Designing a nanobody against ADP-ribosyl-(dinitrogen reductase) hydrolase

The site on this hydrolase from Pseudomonadota mixes oily side chains with charged ones, spread over a helix, a loop and neighbouring strands. A binder must cover the oily parts without stripping polar groups of water and leaving them unpartnered. None of the nanobodies here has been made or tested; their structures and binding outcomes are all computed.

Target sequence: MVTRHKVSEAEIHEAFASRDGGILEDTRAENRTIPPTLWFIAETFKGRLLKIVFIQDGENTIIKTAYEPNREEIRIYDKYKD

Starting nanobody: QVQLQESGGGLVQAGGSLRLSCTVSGRLSSDYIMGWFRQAAGKGREFVAAMPGFVNLTYHTDSVKGRFTISKDSAKNTMYLQMNSLKPEDTAVYYCAHRVPGRRSRGPERYDNWGQGTQVTVSS

The two are predicted to dock like this:
């Protein structure tokens, strides 16, 4: 049995602190949101690679999801992160 | 270029408090991350806390969680580290640091700009 590890709040905070690429807007949604859905890929301090998806609503940061990205997601981020 | 200046260090008894300030001058990009590091005598620099400029999520290393709080005043271009319940093991030179995401600096913590540091000494 393969057990997926959940992403902890601490790991999300580490990903924000360690982010080395830009923040991208998710343009795939048919219903575009205001504020827009944003995402990036970064490592935790132990090297776990995470995709973080969030909304910044004024001073409120709302985490929509966080998980280990697949190879295609990493490729897309690497192409546009700069 | 960005310049950083720490202040607020000093000598304090265990259990006491200090607030460090880091004033940032020069050209700030709209996307940056500020951090606090510390270096005890004879040891490497340790990452203490970080505050990304775009969001209000912060990072604190485990040894300071609940005791130290990073914050900022964007109108004054100043970052703070409130240090409560200080312990002798918190004795170190504290550095503020700044980086811009998207820069390809390799090295510990990937920060490009550093202050000169401020000494914090906690006596028991």
């Amino acid at each position: 049995m393969v057990t997926r590890h959940k992403v902890s709040e601490a790991e999300i905070h580490e990903a924000f602190a360690s982010r080395d690429g830009g923040i991208l807007e998710d343009t795939r949604a048919e219903n575009r949101t205001i504020p827009p859905t944003l995402w990036f890929i970064a490592e935790t301090f132990k090297g776990r690679l995470l995709k973080i998806v969030f909304i910044q609503d004024g001073e409120n940061t709302i985490i929509k999801t966080a998980y280990e990205p697949n190879r295609e997601e990493i490729r897309i981020y690497d192409k546009y992160k700069d | 270029q960005v310049q950083l200046q720490e202040s607020g260090g000093g000598l304090v008894q265990a259990g006491g408090s200090l607030r460090l300030s880091c004033t940032v001058s020069g050209r700030l990009s709209s996307d940056y991350i500020m951090g606090w590091f510390r270096q005890a005598a004879g040891k490497g620099r340790e990452f203490v806390a970080a505050m990304p400029g775009f969001v209000n999520l912060t990072y604190h290393t485990d040894s300071v969680k609940g005791r130290f709080t990073i914050s900022k005043d964007s109108a004054k271009n100043t970052m703070y580290l409130q240090m409560n319940s200080l312990k002798p093991e918190d004795t170190a030179v504290y550095y503020c640091a700044h980086r811009v995401p998207g820069r390809r600096s390799r090295g510990p913590e990937r920060y490009d700009n550093w202050g000169q540091g401020t000494q914090v000494t906690v006596s028991s």

Numbering runs sequentially along each chain, without an antibody scheme. The binder's CDR2 loop lies against the target's helix and strands, while CDR3 meets target R19 and D20. Every replacement is in the binder, and each mutant is built on the running best.

We begin with L57I+E109F. Binder L57, in CDR2, rests on target H13, F16 and T61, while E109, in CDR3, has no lasting contact. This mutant is likely to bind far more avidly than the starting design and becomes the running best. I57 keeps the same partners, and F109 reaches target F45. The new aromatic contact is a plausible cause, although neither replacement is tried alone.

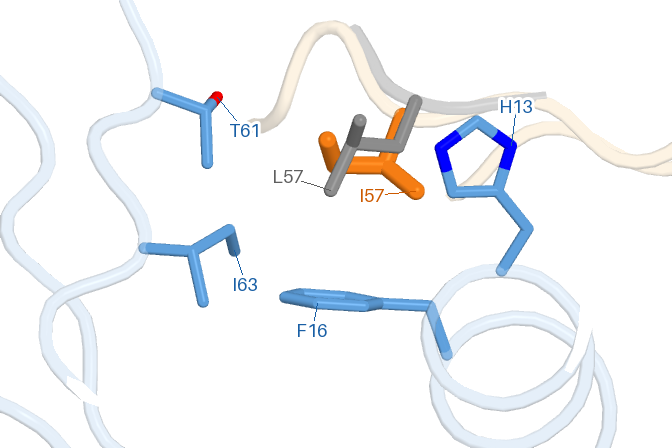
L57I with target H13, F16, T61 and I63, showing the old side chain in gray, the new one in orange and target residues in blue. Only one of the repeated predictions is pictured each time, with dashes for its possible hydrogen bonds; the discussion ignores those that don't recur across predictions.

In D31E+P108Y, the binder changes a CDR1 aspartate that forms a salt bridge with target R19 and a CDR3 proline that grazes target S18. Given these replacements, it will likely bind far worse. No reliable complex emerges, so there are no contacts to read. A longer acid might misalign the bridge, or tyrosine might crowd the loop.

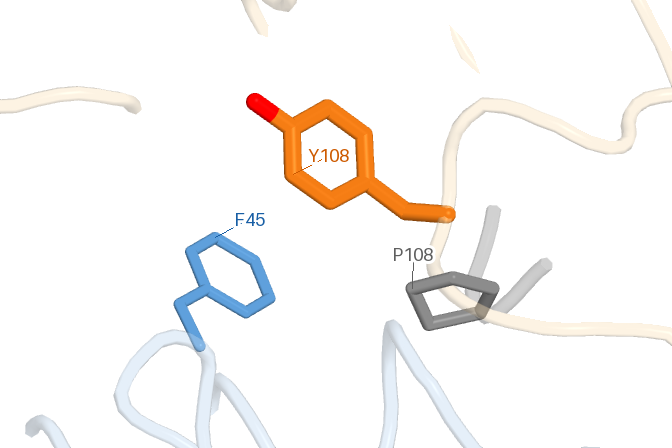
P108Y beside target F45, with the mutant laid onto the earlier design's pose.

F54L shrinks the binder's CDR2 phenylalanine, which lies against target I23, Q56 and the target's own F54. The predicted grip tightens, and L54 is carried forward. Leucine only brushes target I23 and Q56, so added contact cannot explain the gain. Perhaps the rigid ring fits awkwardly here, and a smaller hydrophobic group lets the loop settle.

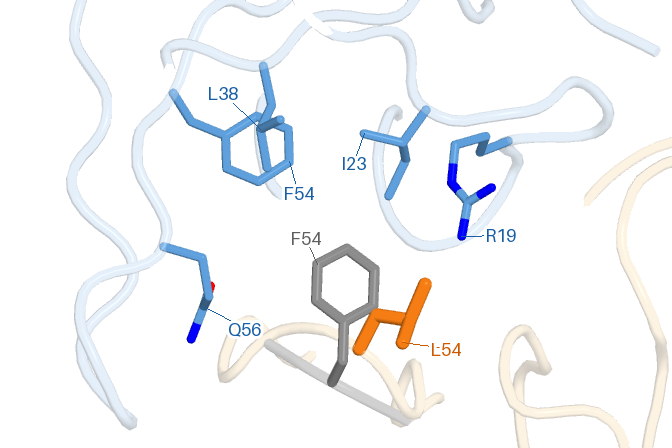
F54L among target R19, I23, L38, F54 and Q56.

Next comes V55I+G102I. Binder V55 nestles against target F16, F54 and T61, while G102, in CDR3, hydrogen-bonds through its backbone to target D20. The result is a large loss of predicted affinity, and the binder cannot be placed with confidence. Both replacements add bulk, which might overfill the space around V55 or deny CDR3 a backbone shape that glycine allows.

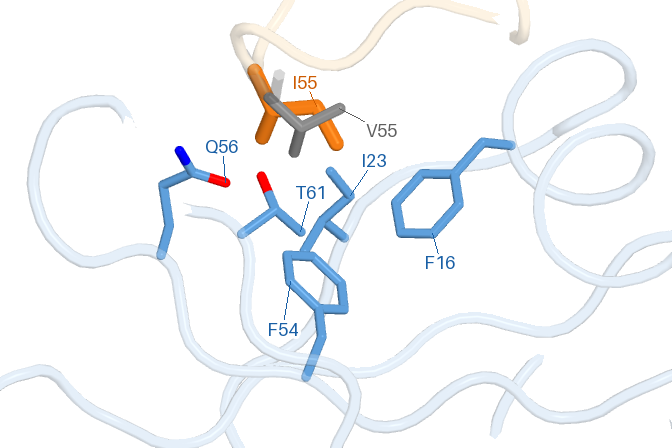
V55I among target F16, I23, F54, Q56 and T61.

I33M+L54N+Y59V alters CDR1 and CDR2. Binder I33 skims target F16, A17 and R19, L54 brushes I23 and Q56, and Y59 covers E14, A17 and F45. This mutant is predicted to underperform the running best. M33 presses on target A17 and R19, and V59 adds H13, but N54 leaves I23. Binder V55 also loses target F54, and the G102 bonding to D20 is partly lost. Giving up hydrophobic bulk at 54 and 59 may outweigh the new contacts.

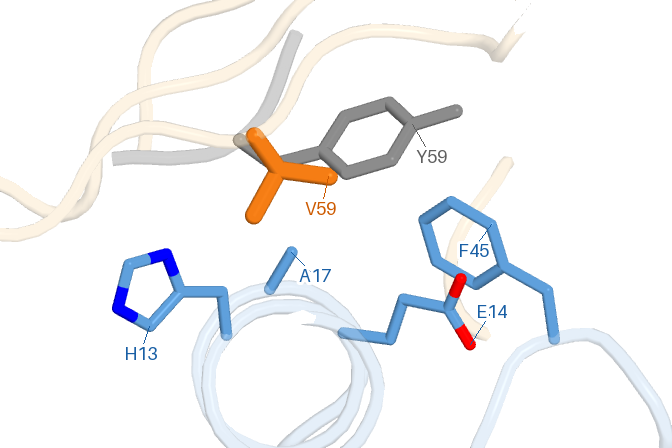
Y59V beside target H13, E14, A17 and F45.

V55Q+G107P changes the binder valine seated on target F16, F54 and T61, plus a CDR3 glycine lightly touching S18 and D20. For predicted binding, the pair is very harmful, and no trustworthy pose results. Glutamine would bring a larger, polar group into oily surroundings, while proline restricts the backbone and removes its hydrogen-bond donor. Either could be responsible.

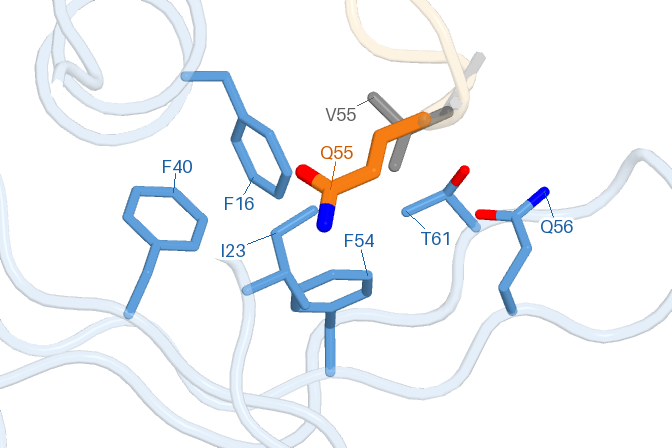
V55Q among target F16, I23, F40, F54, Q56 and T61, with the mutant laid onto the earlier design's pose.

R106K replaces a CDR3 arginine in glancing contact with target D20. The mutant is likely to bind about as well as the running best, which keeps R106. Lysine has the same charge and the same light touch, suggesting that arginine's particular shape matters little here.

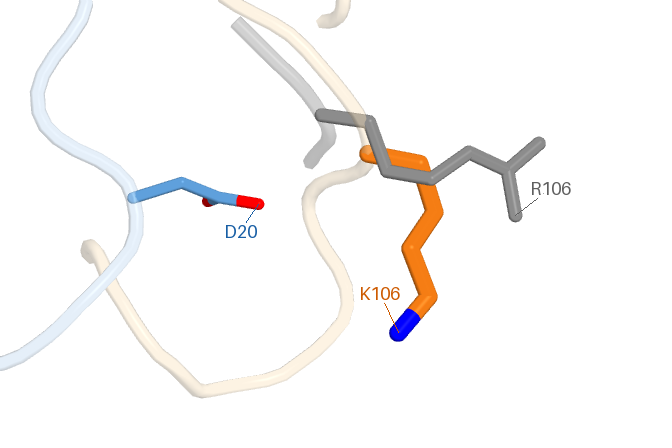
R106K near target D20.

P101A+G107W also changes CDR3, where P101 leans on target R19 and D20 and G107 skims S18 and D20. With this pair, the binder will likely bind much worse. A101 hardly reaches proline's partners, and W107 finds no stable contact. Binder S105 gains a backbone hydrogen bond to target D20 as G102 loses part of its bonding there. The loop may have shifted, through losing proline's stiffness or accommodating tryptophan.

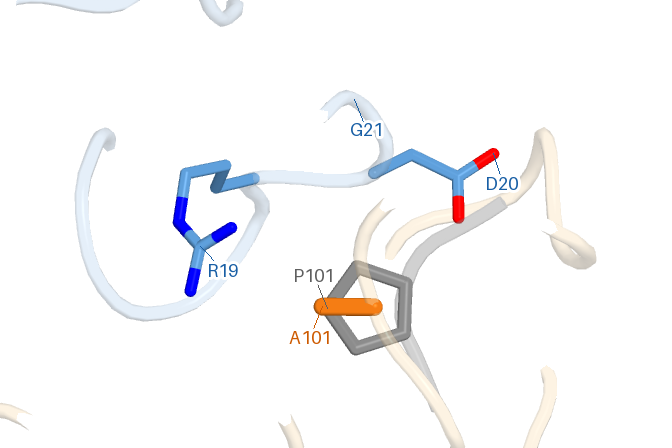
P101A beside target R19, D20 and G21.

R99I replaces the CDR3 arginine that forms a salt bridge with target D20 and hydrogen-bonds to the backbone of A17 and R19. The modelled grip loosens sharply, leaving no dependable pose. Isoleucine offers neither charge nor side-chain hydrogen bonds, and since this is the only replacement, the arginine appears to be an anchor.

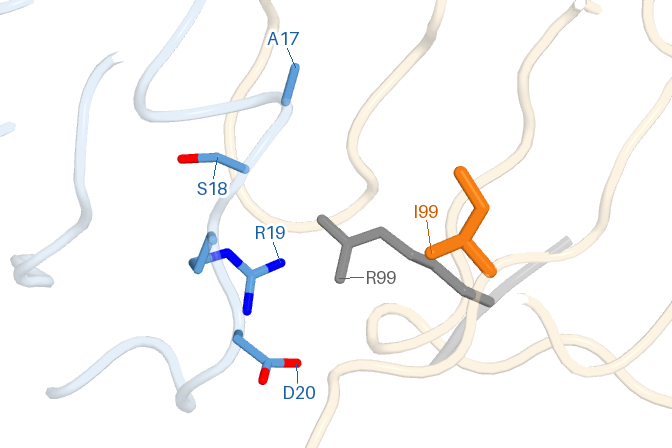
R99I near target A17, S18, R19 and D20, with the mutant laid onto the earlier design's pose.

P52F+G53S+I57L reworks CDR2. Binder P52 sits on target F16, G53 has no steady partner, and I57 touches H13, F16 and T61. Predicted affinity rises, and all three replacements enter the running best. F52 spans target F16 and A17, S53 remains unpartnered, and L57 keeps F16 and T61. Elsewhere, binder F47 gains target A17, L54 settles on I23 and Y59 reaches H13, although G102 sheds part of its bonding to D20. Fuller coverage of the helix may explain the gain, but credit belongs to the set.

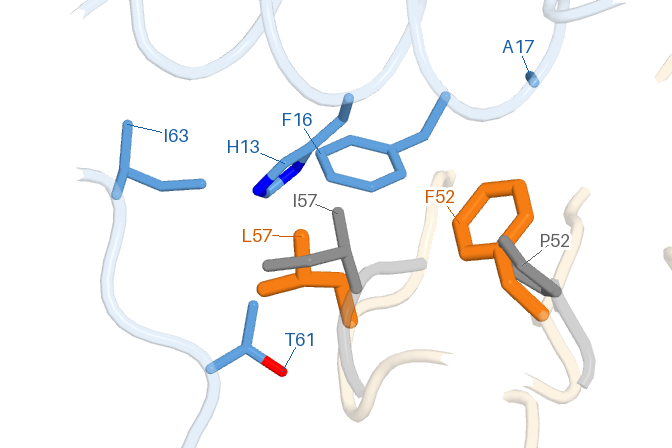
I57L and P52F with target H13, F16, A17, T61 and I63.

In L54N+G102D+P108F, binder L54 starts against target I23, G102 shares a backbone hydrogen bond with D20, and P108 rests on S18 and F45. This mutant is expected to fall short of the running best. N54 and F108 keep those partners, and binder R103 reaches target D82, but D102 loses the hydrogen bond. That loss, an acid next to acidic D20, and a polar amide against I23 could each contribute.

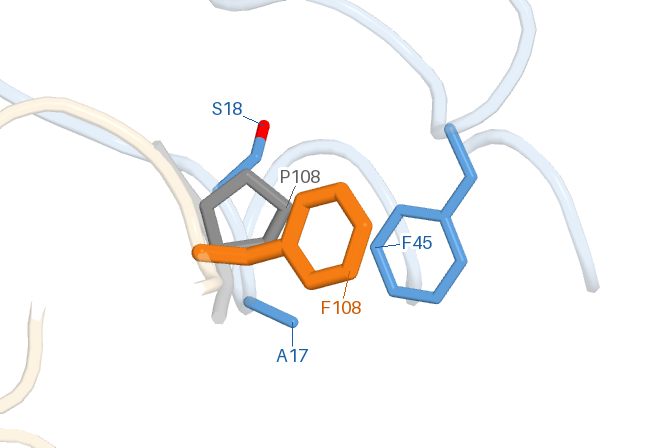
P108F beside target A17, S18 and F45.

S53G+L54F restores two starting residues, replacing a binder serine with no steady contact and the leucine on target I23. For predicted binding, this is harmful. G53 stays unpartnered, while binder F54 touches target I23, L38 and F54. Binder I33 and V55 also gain target A17 and Q56, respectively. Again the contacts do not explain the result, which agrees with the earlier preference for leucine, though glycine may contribute.

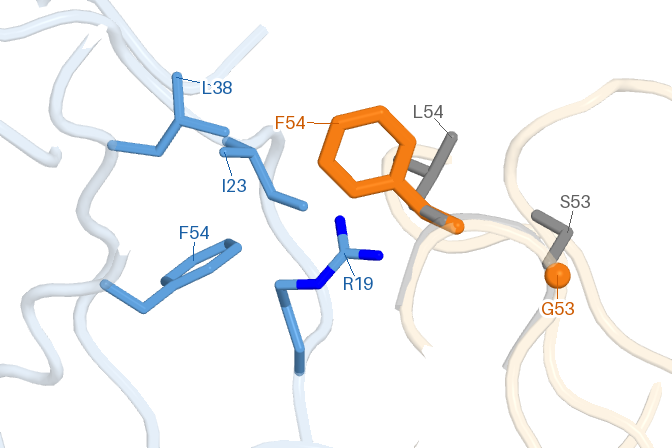
L54F and S53G with target R19, I23, L38 and F54.

D31E+L54D changes the binder's salt-bridge partner for target R19 and its contact with I23. The mutant is likely to bind far less avidly, and its placement is unresolved. A charge against oily I23 should be costly. However, both mutants containing D31E lose their pose, so the longer acid is also suspect.

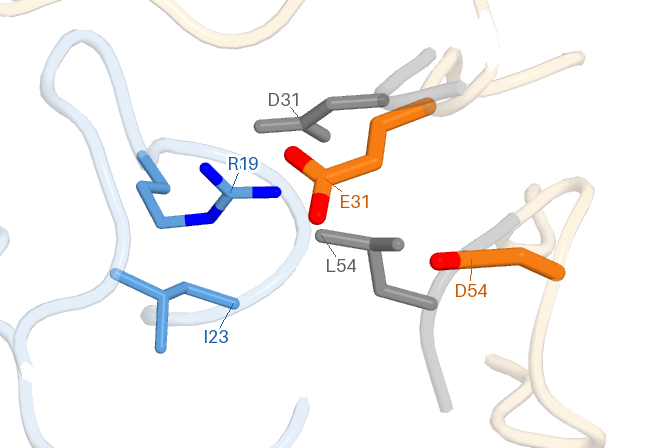
L54D and D31E near target R19 and I23, with the mutant laid onto the earlier design's pose.

T58I+Y59Q alters neighbours in CDR2: T58 hydrogen-bonds through its backbone to target H13, and Y59 lies across H13, E14 and F45. Given both, the binder will likely bind far worse. The new residues keep those contacts, and only binder F47 loses its touch on target A17. The contacts explain little, though glutamine, like valine earlier, may be a poor substitute for a broad ring.

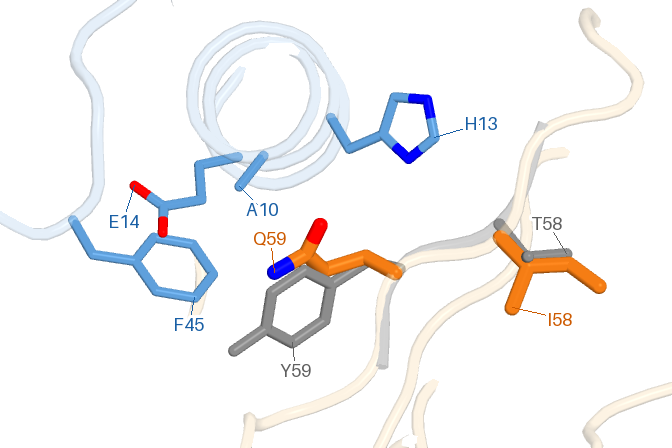
Y59Q and T58I with target A10, H13, E14 and F45.

L57W+F109V replaces the binder leucine on target F16 and T61 and the phenylalanine on F45. The computed grip loosens greatly. W57 meets target I12, H13 and F16 but leaves T61, and V109 merely grazes S18. Binder V55 loses target F54, and N56 loses its hydrogen bonds to target E59 and T61. Tryptophan seems to pry CDR2 from the strands, while valine appears too short to reach F45.

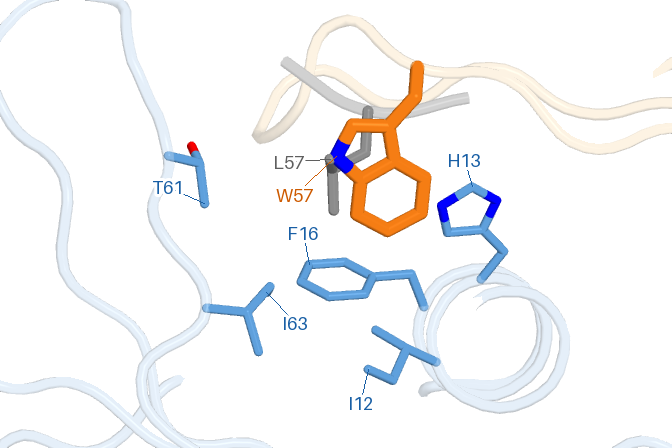
L57W among target I12, H13, F16, T61 and I63.

R99S changes the binder arginine that engages target D20 and the backbone of A17 and R19. Predicted affinity drops steeply. Serine makes no lasting contact, and binder F47, T58 and G107 lose their links to target A17, H13 and D20, respectively. A new hydrogen bond from binder Y59 to target E14 does not compensate. Polarity alone seems insufficient without arginine's reach and charge.

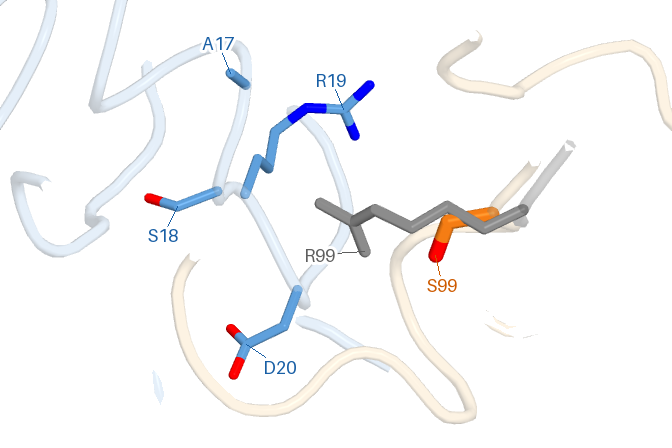
R99S near target A17, S18, R19 and D20.

F52Y+R99G+S105N changes the binder ring on target F16 and A17, that same arginine, and a CDR3 serine brushing D20. The mutant is predicted to trail the running best by far, with no credible complex. Losing R99 could account for this by itself, so we learn little about the other replacements.

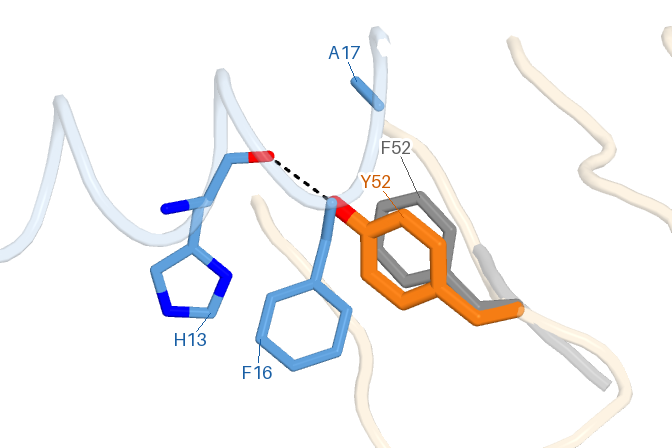
F52Y beside target H13, F16 and A17.

In I33T+F52M, binder I33 initially skims target F16, A17 and R19, and F52 covers F16 and A17. For predicted binding, the combination is very damaging. M52 keeps both partners, but T33 only grazes A17. Binder L57 gains target H13 and Y59 bonds to E14, while F47, L54 and P101 lose their packing with A17, I23 and R19, respectively. Smaller or more flexible side chains may support the surrounding interface less well.

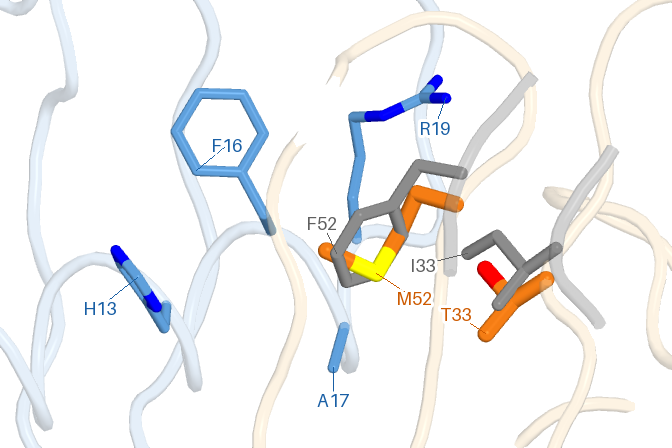
F52M and I33T with target H13, F16, A17 and R19.

The best design overall carries P52F+G53S+F54L+E109F, with position 57 back at leucine. It is predicted to bind far better than the start, with a confidently modelled interface.

Final nanobody: QVQLQESGGGLVQAGGSLRLSCTVSGRLSSDYIMGWFRQAAGKGREFVAAMFSLVNLTYHTDSVKGRFTISKDSAKNTMYLQMNSLKPEDTAVYYCAHRVPGRRSRGPFRYDNWGQGTQVTVSS

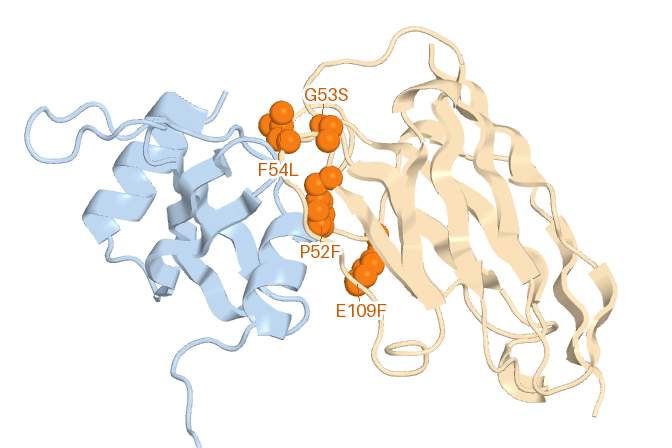
The final complex, with the target in pale blue, the binder in pale orange and side chains that differ from the start as orange spheres.

What does this target want? The predictions favor a polar anchor beside well-fitted hydrophobic packing. The clearest requirement is arginine at binder position 99, pairing with target D20 and the nearby backbone. Single replacements also favor leucine over phenylalanine at 54, beside target I23, and accept arginine or lysine at 106.

The remaining preferences come from combined replacements and are less certain. The predictions favor aromatic rings at binder 52 over target F16 and A17, at 59 along the helix, and at 109 against F45. They favor modest aliphatic side chains at 55 and 57, around target F16 and T61, and keeping D31 for target R19 and P101, G102 and G107 for the D20 loop. They disfavor polar groups at 54 and 55, extra bulk at 55 and 57, and replacing those CDR3 glycines. Extra contacts alone do not guarantee better predicted binding; the side chain apparently has to fit without disturbing its neighbours.